Engineer: The site includes a glycine at the very end of the target sequence, with only backbone to offer a partner. The target is an ArsR family transcriptional regulator from Archaeoglobi: MAEKKERNREHHEKLFKASMSPIRRQIVAAIGIHGKSREELKNELNLTDFQLKFNLDWLIREGFVVEEDGKLKLTDDGIELLEAG

The starting binder is an antibody Fv: VH: DVQLQESGPSLVKPSQTLSLTCSVTGDSVSRHSWSWIRKFPGNRLEYMGYVSSRGYTYYNPSLKSRISITRDTSKNQYYLDLNSVTTEDTATYYCANLAMVYWGQGTLVTVSA VL: DIVLTQSPATLSVTPGNSVSLSCRASQSIGSLLHWYQQKSHESPRLLIKYATQRLSGIPSRFSGSGSGTDFTLSINSVETEDFGMYFCQQKLAFISTFGGGTKLEIK

Computed backbone of the complex, before any changes:
């Protein structure tokens, strides 16, 4: 009971932090359910190399995004962030 | 193709717990995130909360500790429990996926003495 | 709370004419707004996601525009099957909220 509440709280806090960043929400929305390369994402969002790297590294570390075969894709947590309010 | 169907009582007395089931076909309930939404008389929609594919839950603060959303992967179902209902909880209740693309038909629940 | 105000509450139109439905947010929500249609005795239907992106299968006469606080759903040449309720939904707050709806009815 207490462990489930603590894991739910930790997950909620992570999603909340991600949702408070317009750039991170824009990155997640642009990746979408089909994925995109880093270059496609940079060009679509008109981000500097630093903005993209900083925010994307955070999203990967926190488990919202993975990179596979040169393509960025949303994890289940990333899809949750994309789809939830 | 994913289909959702709500089931449960159509009449609940005040102070009781409203319990609804959403039956999911066409995909596993554990692979996706699932929502409950309700529509009050007068066409006002309220997002109630969801359960994520990993089992995390998120609830509308307006419902506070009255709401519980759970799932049973062996039955491919997820559930709504709303405690201590009043007549103001009378609404049509919908289950839907998190993206709100697939919806159940809705079930009218009336709360009256 | 992010409040969405839809106007008008009711919009009467003769089929063939075009209409615009308004949704105004109490604070900027970027493009994080969805539009739904709900006809009598049906479940809601997602029409437009992220302010402008029409879902597959939605007729091209539906279009969305706006960002920030002011959003518009446009229906060019309204057809008889378009009558019903239209709702906007903000997706910025973690638990989303809906506007009060606009009823589109035959004139």
């Amino acid at each position: 009971m207490a462990e489930k509440k603590e894991r739910n709280r930790e997950h909620h806090e992570k999603l909340f932090k991600a949702s408070m960043s317009p750039i991170r929400r824009q990155i997640v929305a642009a990746i979408g359910i089909h994925g995109k390369s880093r270059e496609e994402l940079k060009n679509e969002l008109n981000l500097t190399d630093f903005q993209l790297k900083f925010n994307l590294d955070w999203l990967i570390r926190e488990g919202f995004v993975v990179e596979e075969d040169g393509k960025l894709k949303l994890t289940d947590d990333g899809i949750e962030l994309l789809e939830a309010g | 193709d994913v289909q959702l169907q709500e089931s449960g009582p159509s009449l609940v007395k005040p102070s009781q717990t409203l319990s609804l089931t959403c039956s999911v076909t066409g995909d596993s309930v554990s692979r996706h995130s699932w929502s409950w939404i309700r529509k009050f008389p007068g066409n006002r929609l309220e997002y109630m909360g969801y359960v994520s594919s990993r089992g995390y839950t998120y609830y509308n603060p307006s419902l506070k500790s009255r709401i519980s959303i759970t799932r049973d992967t062996s039955k491919n179902q997820y559930y709504l429990d709303l405690n201590s209902v009043t007549t103001e909880d009378t609404a049509t209740y919908y289950c839907a996926n998190l993206a709100m693309v697939y919806w159940g038909q809705g079930t009218l629940v009336t709360v009256s003495a | 709370d992010i409040v969405l105000t839809q106007s008008p509450a009711t919009l009467s139109v003769t089929p063939g004419n075009s209409v615009s439905l308004s949704c105004r947010a109490s604070q900027s929500i970027g493009s994080l707004l969805h539009w739904y249609q709900q006809k009598s005795h049906e479940s809601p239907r997602l029409l437009i996601k992220y302010a402008t992106q029409r879902l597959s299968g939605i007729p091209s006469r539906f279009s969305g525009s706006g960002s920030g606080t002011d959003f518009t759903l446009s229906i060019n040449s309204v057809e008889t099957e378009d009558f019903g309720m239209y709702f906007c939904q903000q997706k910025l707050a973690f638990i989303s909220t809906f506007g009060g709806g606009t009823k589109l009815e035959i004139k």

How do they meet?

Analyst: Every structure and outcome here is computed, not measured. Antibody residues carry H: or L: and are numbered sequentially along each chain; target residues have no prefix. The light chain meets that glycine, G85, along with L15 and R25. The heavy chain covers helical residues from R7 to L15 and an acidic stretch including D77, E80 and E83. Each variant is compared with the parent, the best design so far.

Engineer: In CDR-L3, L:F94 rests on L15 and shares a backbone hydrogen bond with G85. What does L:F94->L do?

Analyst: It ranks about the same, so the parent stays. Leucine touches L15 and S19 without the G85 bond. A smaller hydrophobic side chain seems adequate here.

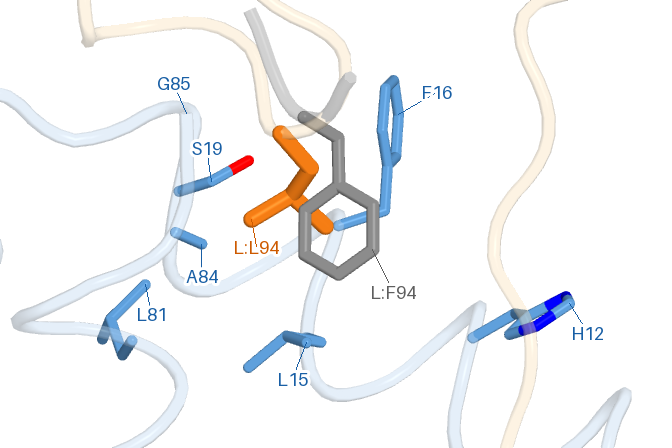
L:F94->L near L15, S19 and G85, with the old side chain gray, the new one orange and target residues blue. These views use one predicted model apiece and draw its polar contacts as dashes; some don't hold up in repeat predictions, and the text doesn't count them.

Engineer: H:Y50 in CDR-H2 hydrogen-bonds to E80 and packs against E80 and A84. L:Y50 in CDR-L2 lies against L82 and bonds to its backbone. What about H:Y50->F with L:Y50->N?

Analyst: The pair is expected to reduce affinity sharply, and no reliable pose emerges. Phenylalanine lacks the hydroxyl for E80 and asparagine lacks the ring for L82, but their effects cannot be separated.

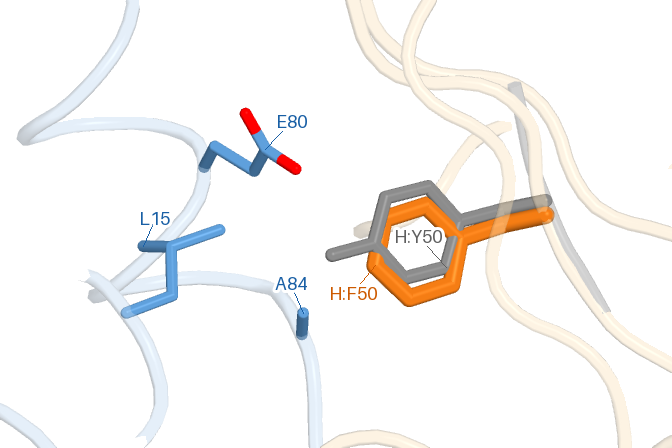
H:Y50->F near L15, E80 and A84, laid onto the parent's pose.

Engineer: H:Y58, also in CDR-H2, bonds to the backbone of H11 and H12 and packs against both and L15. How does H:Y58->R fare?

Analyst: Its rank hardly moves, and it is not kept. Arginine only grazes H12, and H:T57 loses its backbone bond to N8. New hydrogen bonds from H:H32 and H:S33 to E83 may compensate.

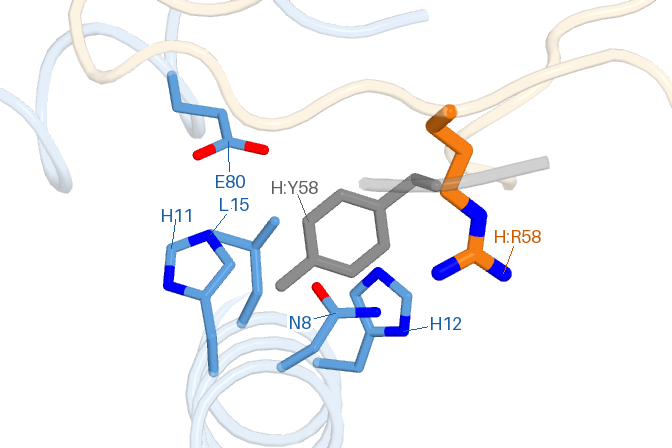
H:Y58->R near H11, H12 and L15.

Engineer: L:A93 in CDR-L3 just brushes G85. And L:A93->E?

Analyst: That is expected to hurt badly, leaving no dependable pose. Glutamate may be too bulky here, or be repelled by the carboxylate if the chain ends at G85.

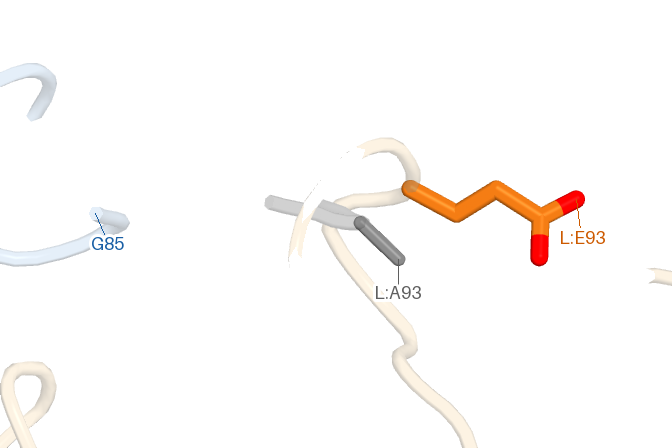
L:A93->E beside G85.

Engineer: What about L:Y50->F alone, removing the hydroxyl from the ring beside L82?

Analyst: Predicted affinity is essentially unchanged, so the parent stands. The ring packs against A29 and L82, and the hydrogen bond appears dispensable. That casts some suspicion on H:Y50->F in the earlier pair, though asparagine is a more drastic change than phenylalanine.

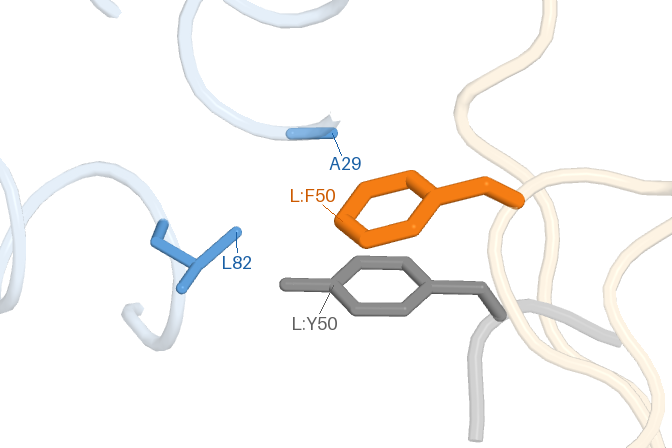
L:Y50->F near A29 and L82.

Engineer: H:Y56 in CDR-H2 lies across R7, N8 and H11. What happens with H:Y56->W?

Analyst: It ranks level with the parent and is set aside. Tryptophan covers N8 and H11 but not R7, while small gains and losses elsewhere may cancel. Either aromatic ring seems to suit this surface.

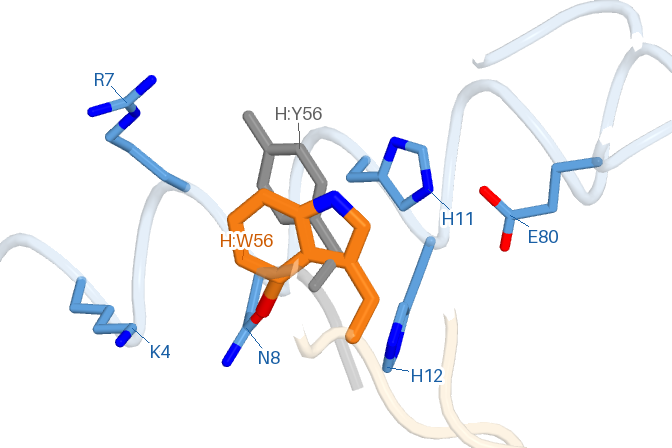
H:Y56->W near R7, N8 and H11.

Engineer: L:K91 in CDR-L3 touches G85, bonds to the E83 backbone, and reaches R25 through its own backbone. What of L:K91->R?

Analyst: This is expected to enhance affinity, and it becomes the parent. Arginine bonds to the backbone of both E83 and A84, while L:H34 gains a bond to G85 and L:Y50 loses its bond to L82. The end of a helix exposes carbonyl oxygens, and the broad, positive guanidinium group probably bridges them better than lysine can.

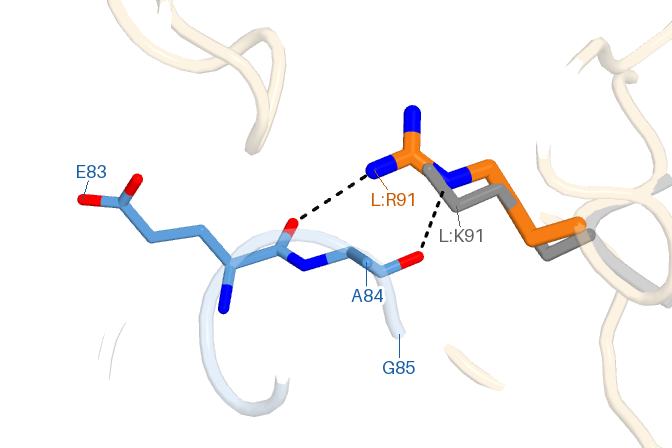
L:K91->R near E83, A84 and G85, with the old binder laid onto the new pose.

Engineer: L:I95, in the same loop, has no lasting contact with the target. Does L:I95->L matter?

Analyst: It ranks better and is carried forward with L:R91. Leucine makes no lasting contact either, so the contacts don't explain the gain. An effect on loop shape is possible.

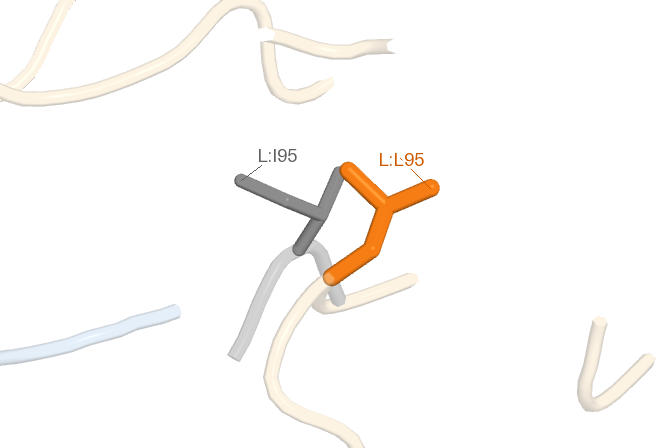
L:I95->L, with the old binder laid onto the new pose and no target residue close enough to draw.

Engineer: In this parent, L:R91 bonds to the E83 and A84 backbone, and its own backbone bonds to R25. What about L:R91->Q?

Analyst: It ranks far worse. Glutamine keeps the R25 and A84 bonds and touches G85, but gives up E83, and H:Y50 lets go of E80. A shorter, neutral side chain probably holds the helix end less well.

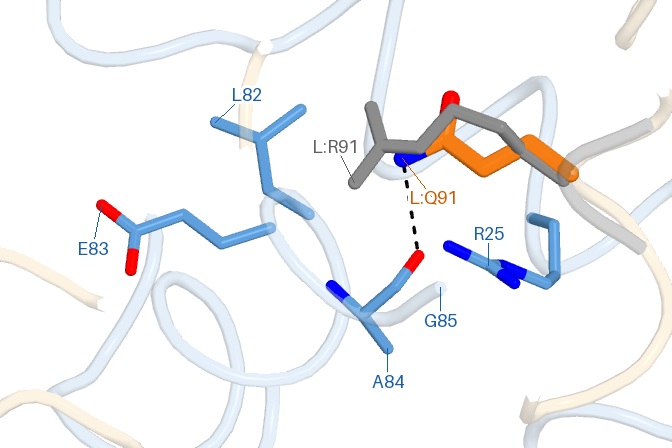
L:R91->Q near R25, E83, A84 and G85.

Engineer: H:Y58 now packs only against H12. How about H:Y58->E?

Analyst: The substitution is expected to hurt. Glutamate hydrogen-bonds to H12 and H:R54 gains a salt bridge to E80, but the bonds from H:Y50 to E80 and H:T57 to N8 disappear. The ring may help seat CDR-H2 in a way that a polar contact cannot.

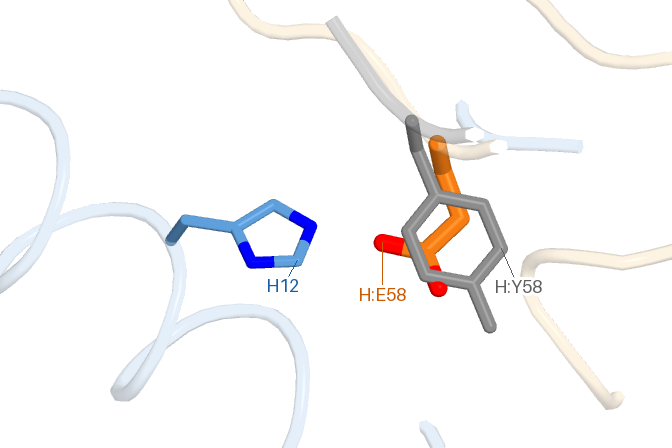
H:Y58->E beside H12, with the old binder laid onto the new pose.

Engineer: Next door, H:T57 bonds through its backbone to N8 and H12. What does H:T57->S do?

Analyst: Removing that methyl group is expected to reduce affinity greatly. Serine has no stable contact, H:R54 leaves D76, and L:R91 loses its A84 bond. Threonine's branched side chain may hold the backbone in a shape suited to bonding.

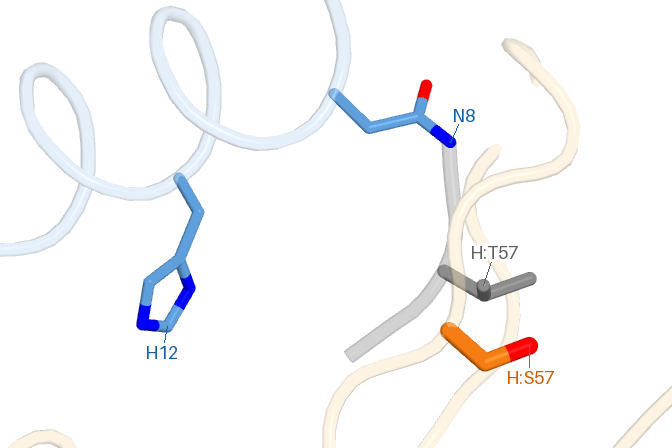
H:T57->S near N8 and H12.

Engineer: And H:Y58->R on the current parent, where the tyrosine rests on H12?

Analyst: Here it ranks much worse. Arginine packs against H12 and bonds to its side chain and backbone, while H:T57 loses N8. That loss also occurred when this substitution was neutral, so it is not a full explanation. This time no new E83 bonds appear to offset it, which suggests that tolerance depends on the surrounding interface.

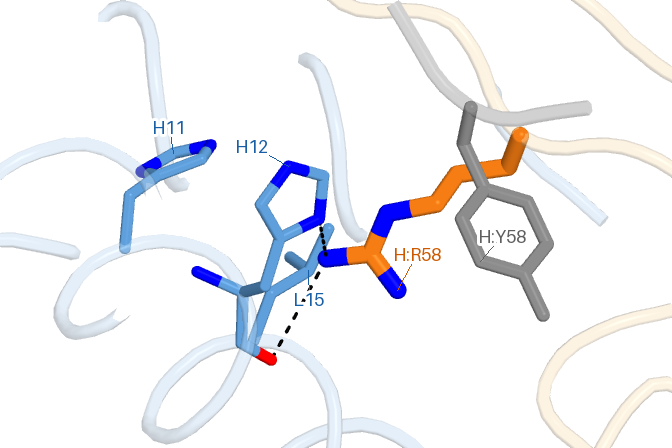
H:Y58->R near H11, H12 and L15.

Engineer: L:Q89 in CDR-L3 makes no regular contact, while L:R91 engages R25, E83 and A84. What about L:Q89->N with L:R91->S?

Analyst: Together they are expected to hurt. Asparagine stays clear of the target. Serine keeps the R25 bond and bonds to the G85 backbone, but misses E83 and A84. Losing arginine is a plausible cause, as with glutamine, though this pair does not isolate it.

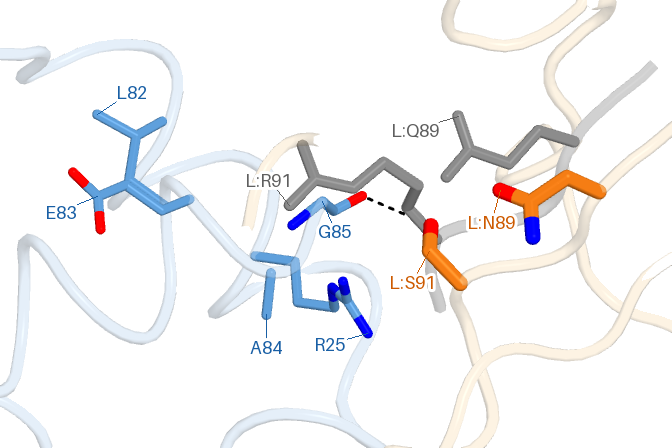
L:Q89->N and L:R91->S, with R25, E83, A84 and G85 drawn.

Engineer: H:S53 in CDR-H2 makes only glancing contact with D76. How does H:S53->Y rank?

Analyst: Far worse than the parent. Tyrosine hydrogen-bonds to D76 and packs against D76 and I79, so the contacts alone don't account for the drop. Its bulk may strain the loop.

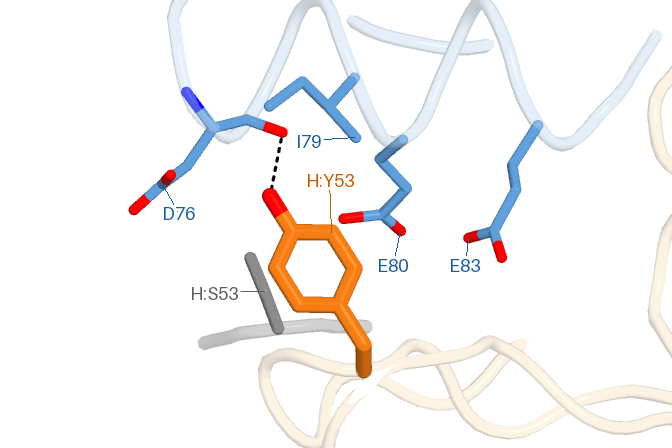
H:S53->Y near D76 and I79.

Engineer: Neither L:G30 in CDR-L1 nor L:Y50 holds a steady contact in this parent. What about L:G30->D with L:Y50->S?

Analyst: The pair is expected to help and is kept. Aspartate just reaches P22, and serine makes no persistent contact. The contacts offer little explanation, and neither substitution can be credited alone.

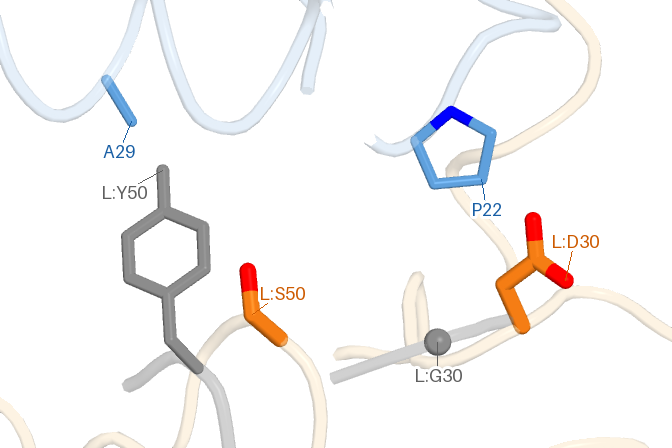
L:G30->D and L:Y50->S, with P22 and A29 drawn.

Engineer: Which design comes out best overall?

Analyst: That one, carrying L:K91->R, L:I95->L, L:G30->D and L:Y50->S. It ranks far better than the start, and its interface is predicted with confidence. Its sequence is: VH: DVQLQESGPSLVKPSQTLSLTCSVTGDSVSRHSWSWIRKFPGNRLEYMGYVSSRGYTYYNPSLKSRISITRDTSKNQYYLDLNSVTTEDTATYYCANLAMVYWGQGTLVTVSA VL: DIVLTQSPATLSVTPGNSVSLSCRASQSIDSLLHWYQQKSHESPRLLIKSATQRLSGIPSRFSGSGSGTDFTLSINSVETEDFGMYFCQQRLAFLSTFGGGTKLEIK

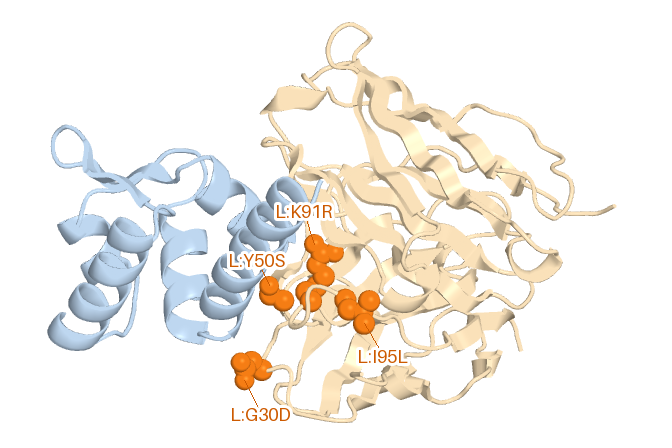
The whole final complex, with the target pale blue, the binder pale orange and side chains that differ from the start as orange spheres.

Engineer: So what does this target want from a binder?

Analyst: The predictions favor arginine at L:91, which in the final model bonds to the backbone of E83, A84 and G85. Along the acidic helix they favor hydrogen-bond donors and positive charge: H:Y50 at E80, H:R54 at D77, and H:H32 and H:S33 at E83, though none of these is tested alone. Against N8, H11 and H12, they favor an aromatic ring at H:56, threonine at H:57 and tyrosine at H:58. Hydrophobic side chains complete the interface, with phenylalanine or leucine at L:94 on L15, H:L98 on E83 and A84, and L:L32 on R25. Leucine at L:95 and the L:D30 and L:S50 pair are preferred for unclear reasons.

The predictions argue against glutamate at L:93, a bulky ring at H:53, serine at H:57, charged replacements at H:58 and shorter neutral residues at L:91, even where these make new hydrogen bonds.